Client: My target is a DUF7343 domain-containing protein, possibly just one domain of it: MKTYYAPGNGNGRENTAVVLKTLKPEERSIVNVLDAHGGTYLQKYITREAGLSRLKTHRMVAALSERGIVQVEKYGNTNQVKLAKWFHDGMHQP

The starting binder is a nanobody: QVQLVESGGGLVQAGGSLRLSCAASGITSKIFMMAWYRQDPGKQRALVARIYGGTFINYDDSVKGRFTISRDNAKNTVHLQMNSLKPEDTAVYYCNAELNFDDRDYWGQGTQVTVSS

Predicted starting complex, target first:
């Protein structure tokens, strides 16, 4: 297993501004849809509103989850997706 | 009830190694993040290392290259491999966890690490 260092400040806090710059356009679209819905939304509706395919949404949500940007939990026949608190707070703070 | 139990602390000579482990029990949802903090006497807890899924990791600069955090999601366990230990690494080490869709922090009771010169 390979260890990757995440961007962050010197006191161990994650740095949202740096992480935002690393997002692919499709990942940014998903984050924007989540933010527009208070930070939590169903993946099936994210797919519709972001204008992505179901497969691409699934892949991008999985990538965001692996990086600790979103939390994902099974919800019926779809997933509930939530912006991680550190990331969502950082989007709305200096 | 969610409980975090640390193990693996102790006394070691400088240059030596220790492996800390933390097991989570009473888990009712997926663990989002696990971390190790340290506390020196009279000071606030400070982040040592944090791991989210399996490969997204934050390290304090003072431990990069010497410490490795890893996580076994199937066992709800986090480890801290501590190599090339220095007397400055002496502290109480605490396990910390955050569960999915739960904004509460969970903490262990701590394990002492003492590095003698």
């Amino acid at each position: 297993m390979k260890t990757y260092y995440a961007p962050g400040n010197g006191n161990g806090r994650e740095n949202t501004a740096v992480v935002l710059k690393t997002l692919k356009p499709e990942e940014r679209s998903i984050v924007n849809v989540l933010d527009a819905h208070g930070g939590t939304y169903l993946q099936k509706y994210i797919t519709r509103e972001a204008g992505l395919s179901r497969l691409k949404t699934h892949r991008m949500v999985a990538a965001l989850s692996e990086r600790g940007i979103v939390q994902v939990e099974k919800y019926g026949n779809t997933n509930q997706v939530k912006l991680a608190k550190w990331f969502h707070d950082g989007m709305h703070q200096p | 009830q969610v409980q975090l139990v640390e193990s693996g602390g102790g006394l070691v000579q400088a240059g030596g190694s220790l492996r800390l482990s933390c097991a989570a029990s009473g888990i009712t949802s997926k663990i989002f993040m696990m971390a190790w903090y340290r506390q020196d006497p009279g000071k606030q807890r400070a982040l040592v290392a944090r791991i989210y899924g399996g490969t997204f990791i934050n390290y304090d600069d003072s431990v990069k290259g010497r410490f490795t955090i890893s996580r076994d999601n199937a066992k709800n366990t986090v480890h801290l491999q501590m190599n090339s230990l220095k007397p400055e690494d002496t502290a109480v080490y605490y396990c910390n966890a955050e569960l999915n869709f739960d904004d509460r922090d969970y903490w262990g009771q701590g394990t002492q690490v003492t590095v003698s010169s």

Where do they meet?

Consultant: Every structure and outcome here comes from computation rather than experiment. Numbering is sequential along each chain, not by an antibody scheme.

The binder's CDR3 loop lies against target strands. Its Phe101 covers target Gln71, Val72, Glu73, Gln80 and Lys82, with binder Asn100 and Asp103 making polar contacts alongside. Phe32 in CDR1 rests on target Gly68, Gln71 and Ala84, while Tyr52 and Phe56 in CDR2 touch target Gly68 and Arg67, respectively.

Client: Call the best binder so far the parent. What does the mutation Asp103Arg in CDR3 do?

Consultant: It is a predicted loss. Asp103 forms a salt bridge with target Lys82, and the candidate has no reliable pose. Arginine probably turns that attraction into repulsion between positive charges.

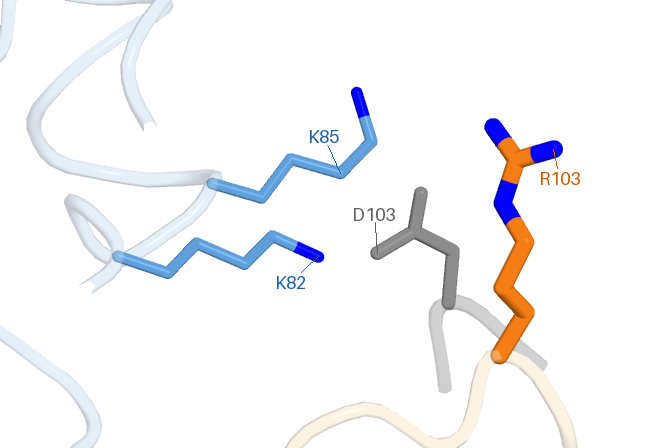
Asp103Arg near target Lys82 and Lys85, with the old side chain gray, the new one orange and target residues blue. The close-ups each come from a single predicted structure, whose polar contacts are dashed; the text follows the consensus of the predictions, so the two can differ.

Client: What about Asn100Asp with Asp103Ser?

Consultant: The calculation strongly disfavors the pair. Asn100 hydrogen-bonds to the backbone of target Val72, and aspartate lacks its amide donor, while serine cannot keep the salt bridge. Either could matter, but there is no trustworthy pose to inspect.

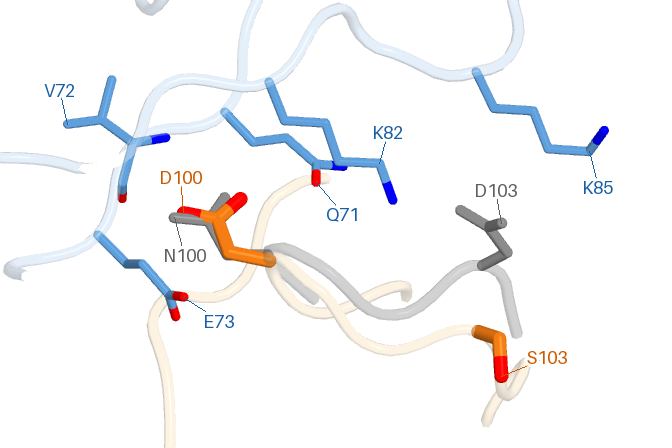
Asn100Asp and Asp103Ser with target Gln71, Val72, Glu73, Lys82 and Lys85.

Client: And Phe32Tyr in CDR1 with Asn58Gln in CDR2?

Consultant: A predicted gain, making this the parent. Tyr32 keeps the ring against target Gly68 and Gln71 and adds hydrogen bonds to the Gly68 backbone and Trp86. Gln58 grazes target Tyr4 and Gly12, where asparagine has no stable contact. The binder also shifts, and neither mutation can take the credit alone.

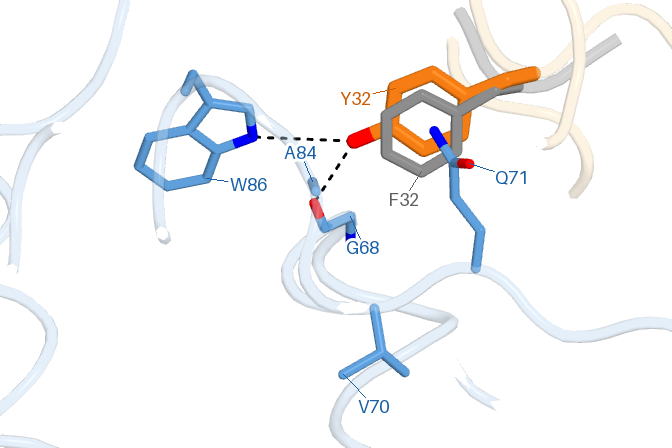
Phe32Tyr among target Gly68, Val70, Gln71, Ala84 and Trp86.

Client: How does Tyr59Glu in CDR2 fare?

Consultant: It is predicted to be harmless but no help, so the parent stays. Either side chain lies against target Tyr5, suggesting that a ring is optional here. Binder Thr55 and Ile57 gain backbone hydrogen bonds to target Tyr4 and Ala6, without evident benefit.

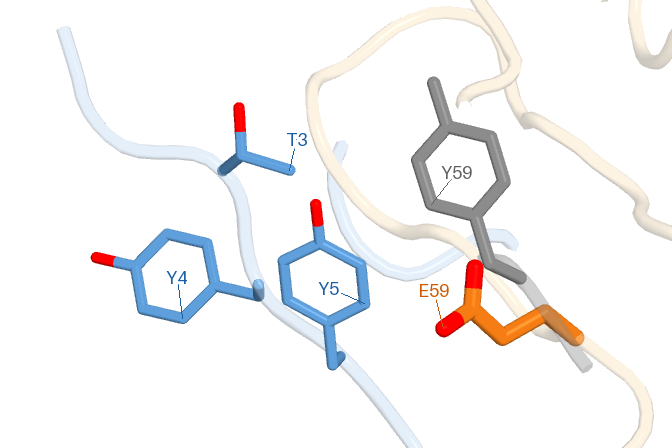
Tyr59Glu beside target Thr3, Tyr4 and Tyr5.

Client: Suppose CDR2 takes Gly54Arg, Phe56Leu and Ile57Leu together.

Consultant: Predicted binding is about the same, and the parent stands. In a shifted pose, Arg54 makes a salt bridge and a backbone hydrogen bond with target Glu66, where glycine has no steady partner. Leu56 keeps target Tyr4 and Arg67 and adds Tyr5, Val19 and Trp86. Leu57 extends the backbone pairing from target Tyr4 to Ala6. More contacts need not mean a better design.

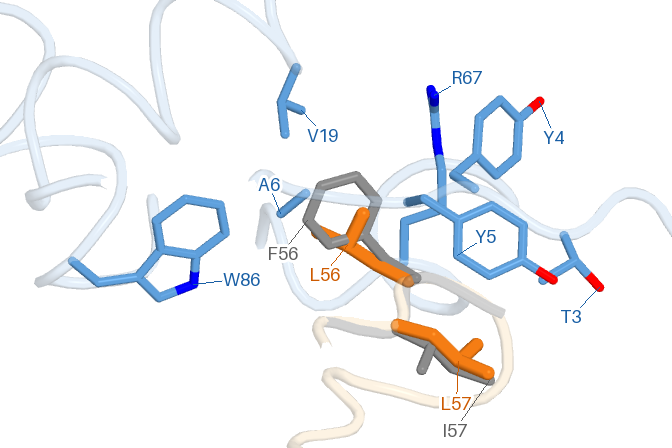
Phe56Leu and Ile57Leu near target Tyr4, Tyr5, Ala6, Val19, Arg67 and Trp86, with the old binder laid onto the new pose.

Client: What of Gly54Arg with Asn100Ser?

Consultant: That is a large predicted loss. Serine may be too short to keep the hydrogen bond from Asn100 to target Val72, but the candidate cannot be placed with confidence, so the cause is uncertain.

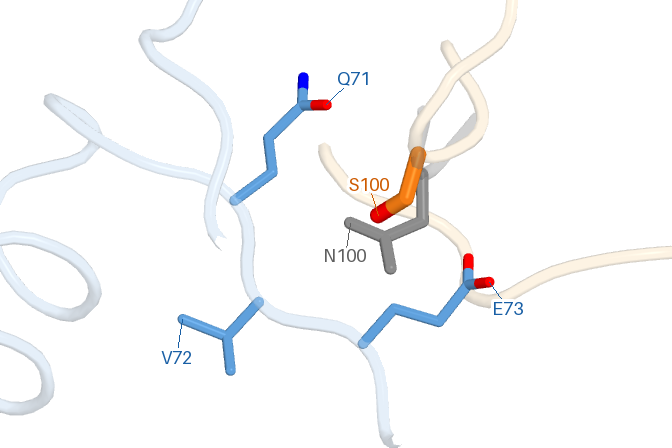
Asn100Ser beside target Gln71, Val72 and Glu73.

Client: And Tyr32Asn, Gly54Arg and Ile57Leu?

Consultant: This candidate is predicted to bind more tightly and becomes the parent. Asn32 gives up tyrosine's hydrogen bonds and touches only target Gln71. The pose moves, binder Asn100 loses its bond to target Val72, and binder Tyr52 trades target Gly68 for Trp86.

Arg54 engages target Glu66 through both charge and backbone. Leu57 lies against target Thr3 and Tyr5 and pairs its backbone with Tyr4 and Ala6, as neighboring strands do. Binder Thr55 adds backbone bonds to target Tyr4 and Glu66. The earlier neutral triple shares these CDR2 contacts, so the difference plausibly lies in shrinking residue 32, keeping Phe56, or both.

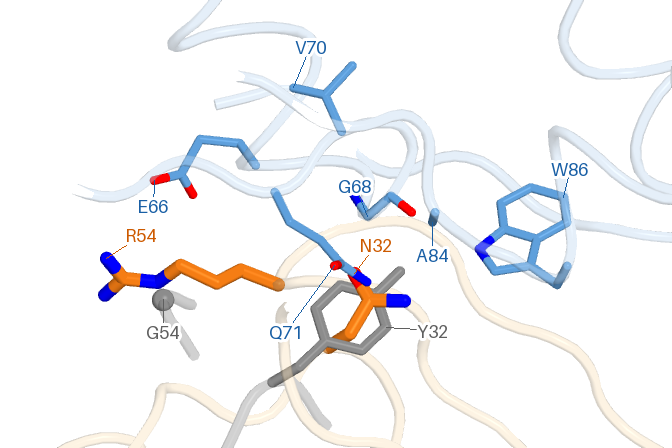
Tyr32Asn and Gly54Arg with target Glu66, Gly68, Gln71 and Trp86.

Client: What does Phe101Leu do in CDR3?

Consultant: It is predicted to be very harmful. Phe101 spreads across target Gln71, Val72, Glu73, Gln80 and Lys82, with its backbone bonded to Gln71. Leucine yields no dependable pose, probably because a smaller, branched side chain cannot cover that surface as a flat ring does.

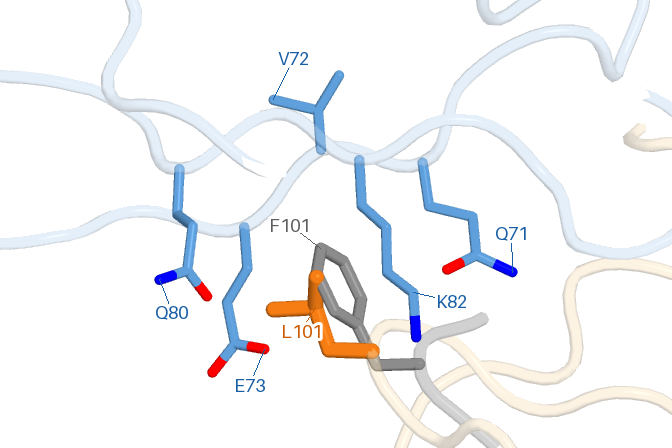
Phe101Leu against target Gln71, Val72, Glu73, Gln80 and Lys82.

Client: And Arg54Tyr?

Consultant: The calculation disfavors it. Tyrosine keeps the backbone hydrogen bond with target Glu66 but loses the salt bridge and packing, which suggests that arginine's long, positive side chain contributes in its own right.

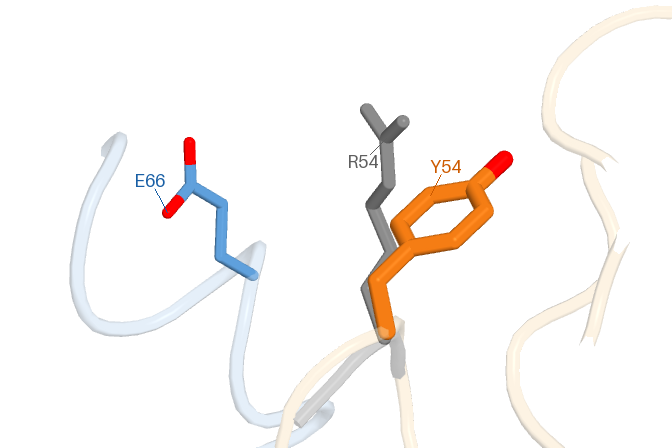
Arg54Tyr beside target Glu66.

Client: How about Arg50Ser and Tyr52Phe in CDR2, plus Asn100Tyr?

Consultant: Much weaker binding is predicted. Ser50 loses arginine's faint touch on target Asn15. Phe52 still meets target Trp86 but lacks the hydroxyl for bonding to Asn15. Tyr100 sits against target Gln71 as asparagine does, and binder Glu98 gains bonds to target Gln71 and Lys85. The missing hydroxyl is a reasonable suspect, though it is not isolated.

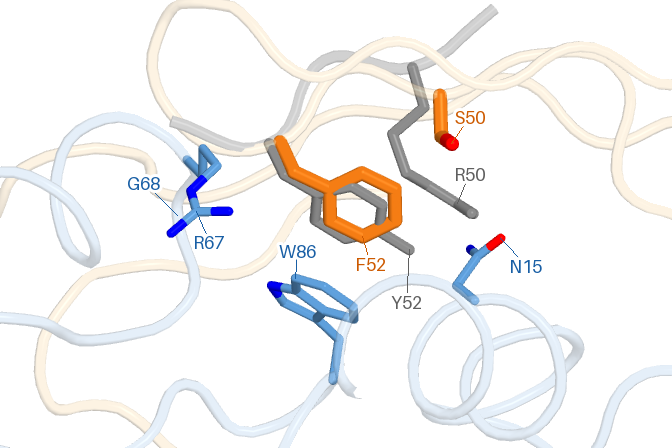
Tyr52Phe and Arg50Ser near target Asn15, Arg67, Gly68 and Trp86.

Client: What about Asn100Ser alone?

Consultant: It is predicted to be helpful and is carried forward. Both residues touch target Gln71, and binder Phe56 picks up target Val18, so the smaller side chain may let the binder settle. This parent already lacks the bond to target Val72, which may explain the contrast with the earlier pair containing Asn100Ser. A mutation's effect can depend on its background.

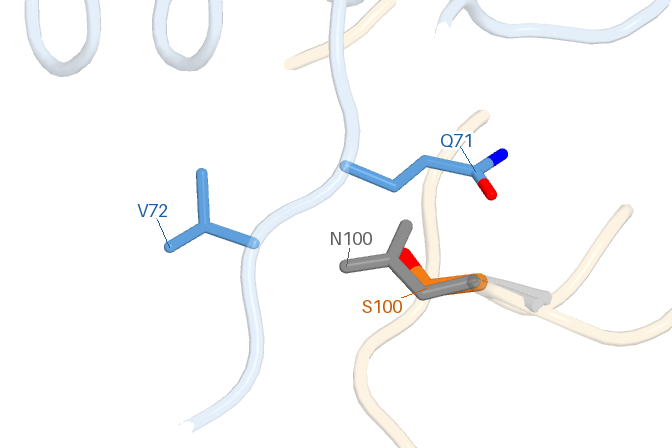
Asn100Ser next to target Gln71 and Val72.

Client: And Leu57Thr and Gln58Asn, with Leu99Ala in CDR3?

Consultant: Together they bring a large predicted loss. In the parent, Leu57 lines target Thr3 and Tyr5, while Leu99 only brushes target Gln71. Gln58 now rests on target Ala6 and hydrogen-bonds to Asn15 and the backbones of Pro7 and Gly10. Shortening all three leaves no credible pose, and the blame cannot be divided.

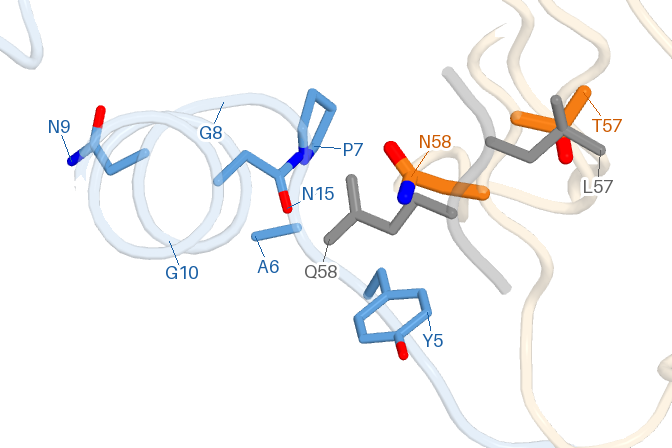
Gln58Asn and Leu57Thr with target Tyr5, Ala6, Pro7, Gly10 and Asn15.

Client: What happens with Tyr52Val?

Consultant: The candidate is predicted to bind far more weakly. Valine touches target Gly68 and Trp86 but cannot hydrogen-bond to Asn15. The binder shifts, and its Arg54 and Thr55 lose their backbone pairing with target Glu66, despite new contacts from binder Arg50 and Glu98. Tyrosine seems to hold CDR2 in position.

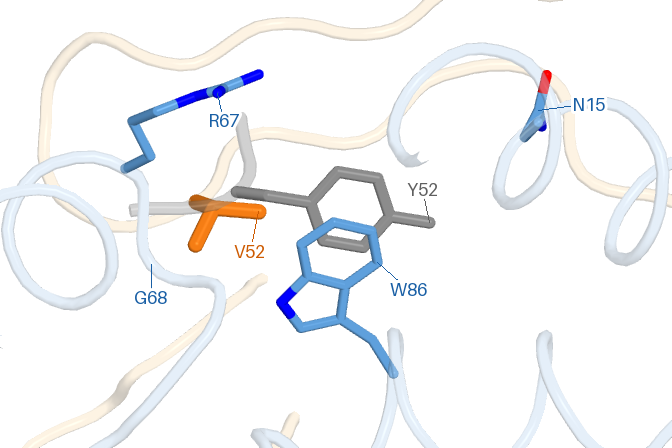
Tyr52Val among target Asn15, Arg67, Gly68 and Trp86.

Client: And Gln58Asn by itself?

Consultant: It is strongly disfavored by the calculation, with no reliable placement. Asparagine has the same amide on a chain one carbon shorter, so it probably cannot reach target Pro7, Gly10 and Asn15 as glutamine does. This mutation alone could account for the loss in the triple containing it.

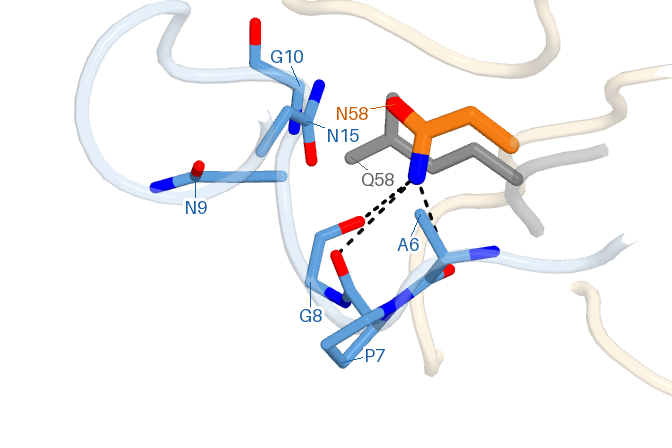
Gln58Asn beside target Ala6 through Gly10 and Asn15.

Client: How do Arg50Asn, Tyr52Leu and Asp103Ala fare?

Consultant: They are predicted to be very harmful together. The parent's Arg50 skims target Asn15, its Tyr52 engages Asn15 and Trp86, and its Asp103 leans on Lys85. No convincing pose emerges. Losing the tyrosine fits the other results at position 52, although all three may contribute.

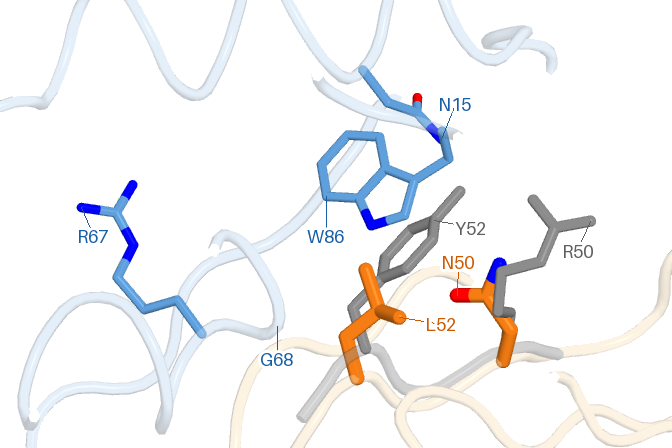
Tyr52Leu and Arg50Asn near target Asn15, Arg67, Gly68 and Trp86, with the candidate laid onto the parent's pose.

Client: What about Gln58Met?

Consultant: A large predicted loss, again without a trustworthy pose. Methionine has the length but no amide for bonding to target Asn15 and the nearby loop. Taken with asparagine, it suggests that this position needs both reach and hydrogen bonding.

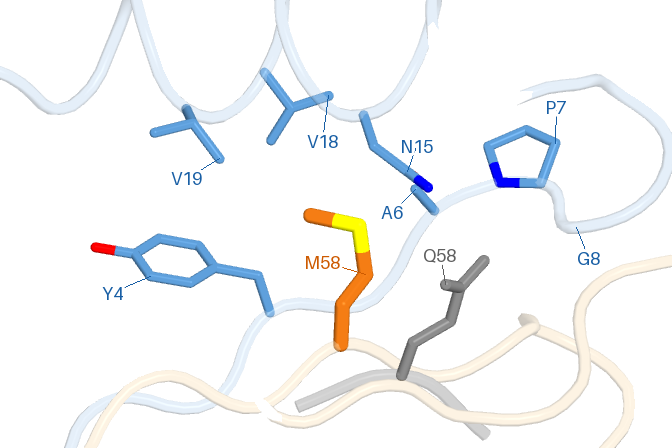
Gln58Met with target Tyr4, Ala6, Pro7, Asn15, Val18 and Val19.

Client: And Met34Ala in CDR1?

Consultant: The calculation favors it, and it becomes the parent. Neither residue makes a lasting contact with the target, although binder Tyr52 gains packing against target Asn15. The effect may be indirect, as the contacts do not really explain it.

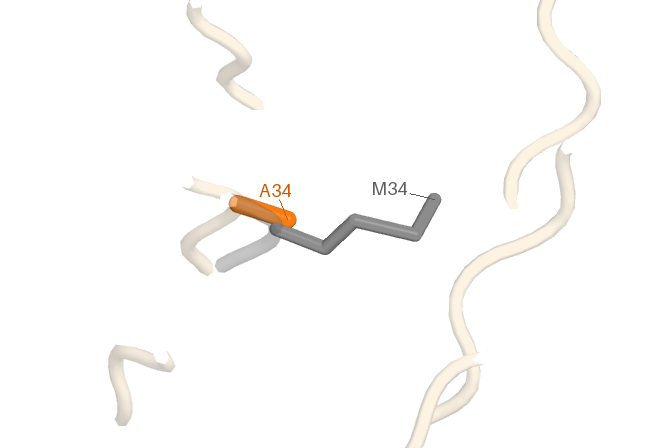
Met34Ala, with no target residue close enough to be drawn.

Client: Which design is best overall?

Consultant: This last parent: QVQLVESGGGLVQAGGSLRLSCAASGITSKINMAAWYRQDPGKQRALVARIYGRTFLQYDDSVKGRFTISRDNAKNTVHLQMNSLKPEDTAVYYCNAELSFDDRDYWGQGTQVTVSS

It carries Phe32Asn, Met34Ala, Gly54Arg, Ile57Leu, Asn58Gln and Asn100Ser. It is strongly favored over the start, with a confidently predicted interface.

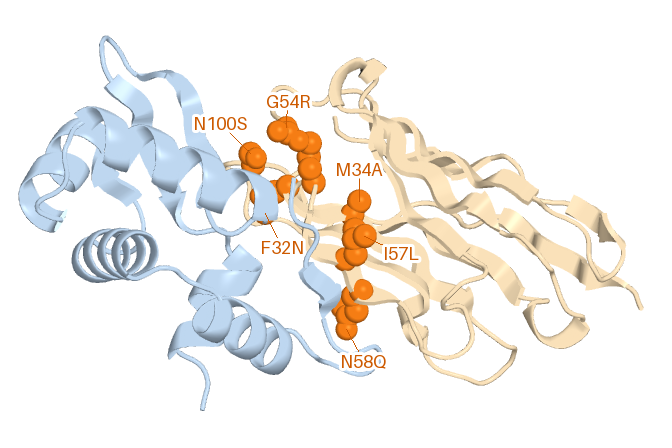
The whole final complex, with the target pale blue, the binder pale orange and side chains that differ from the start as orange spheres.

Client: So what does this target want from a binder?

Consultant: The predictions favor a CDR2 whose backbone pairs with target Tyr4, Ala6 and Glu66 through binder positions 54, 55 and 57. Around that pairing, they favor positive Arg54 facing target Glu66, the ring and hydroxyl of Tyr52 at target Trp86 and Asn15, and the long amide of Gln58 reaching target Pro7, Gly10 and Asn15. Hydrophobic Phe56 sits among target Tyr4, Val18, Val19 and Trp86, though its ring is never tested alone.

In CDR3, they favor aromatic Phe101 across the target's strands and acidic Asp103 near target Lys82. Smaller side chains suit binder positions 34 and 100 in this pose, and perhaps 32, while position 59 appears tolerant. The predictions argue against reversing the charge at binder position 103, trading the ring at 101 for leucine, replacing Tyr52 or Arg54, and taking away either the length or the amide of Gln58.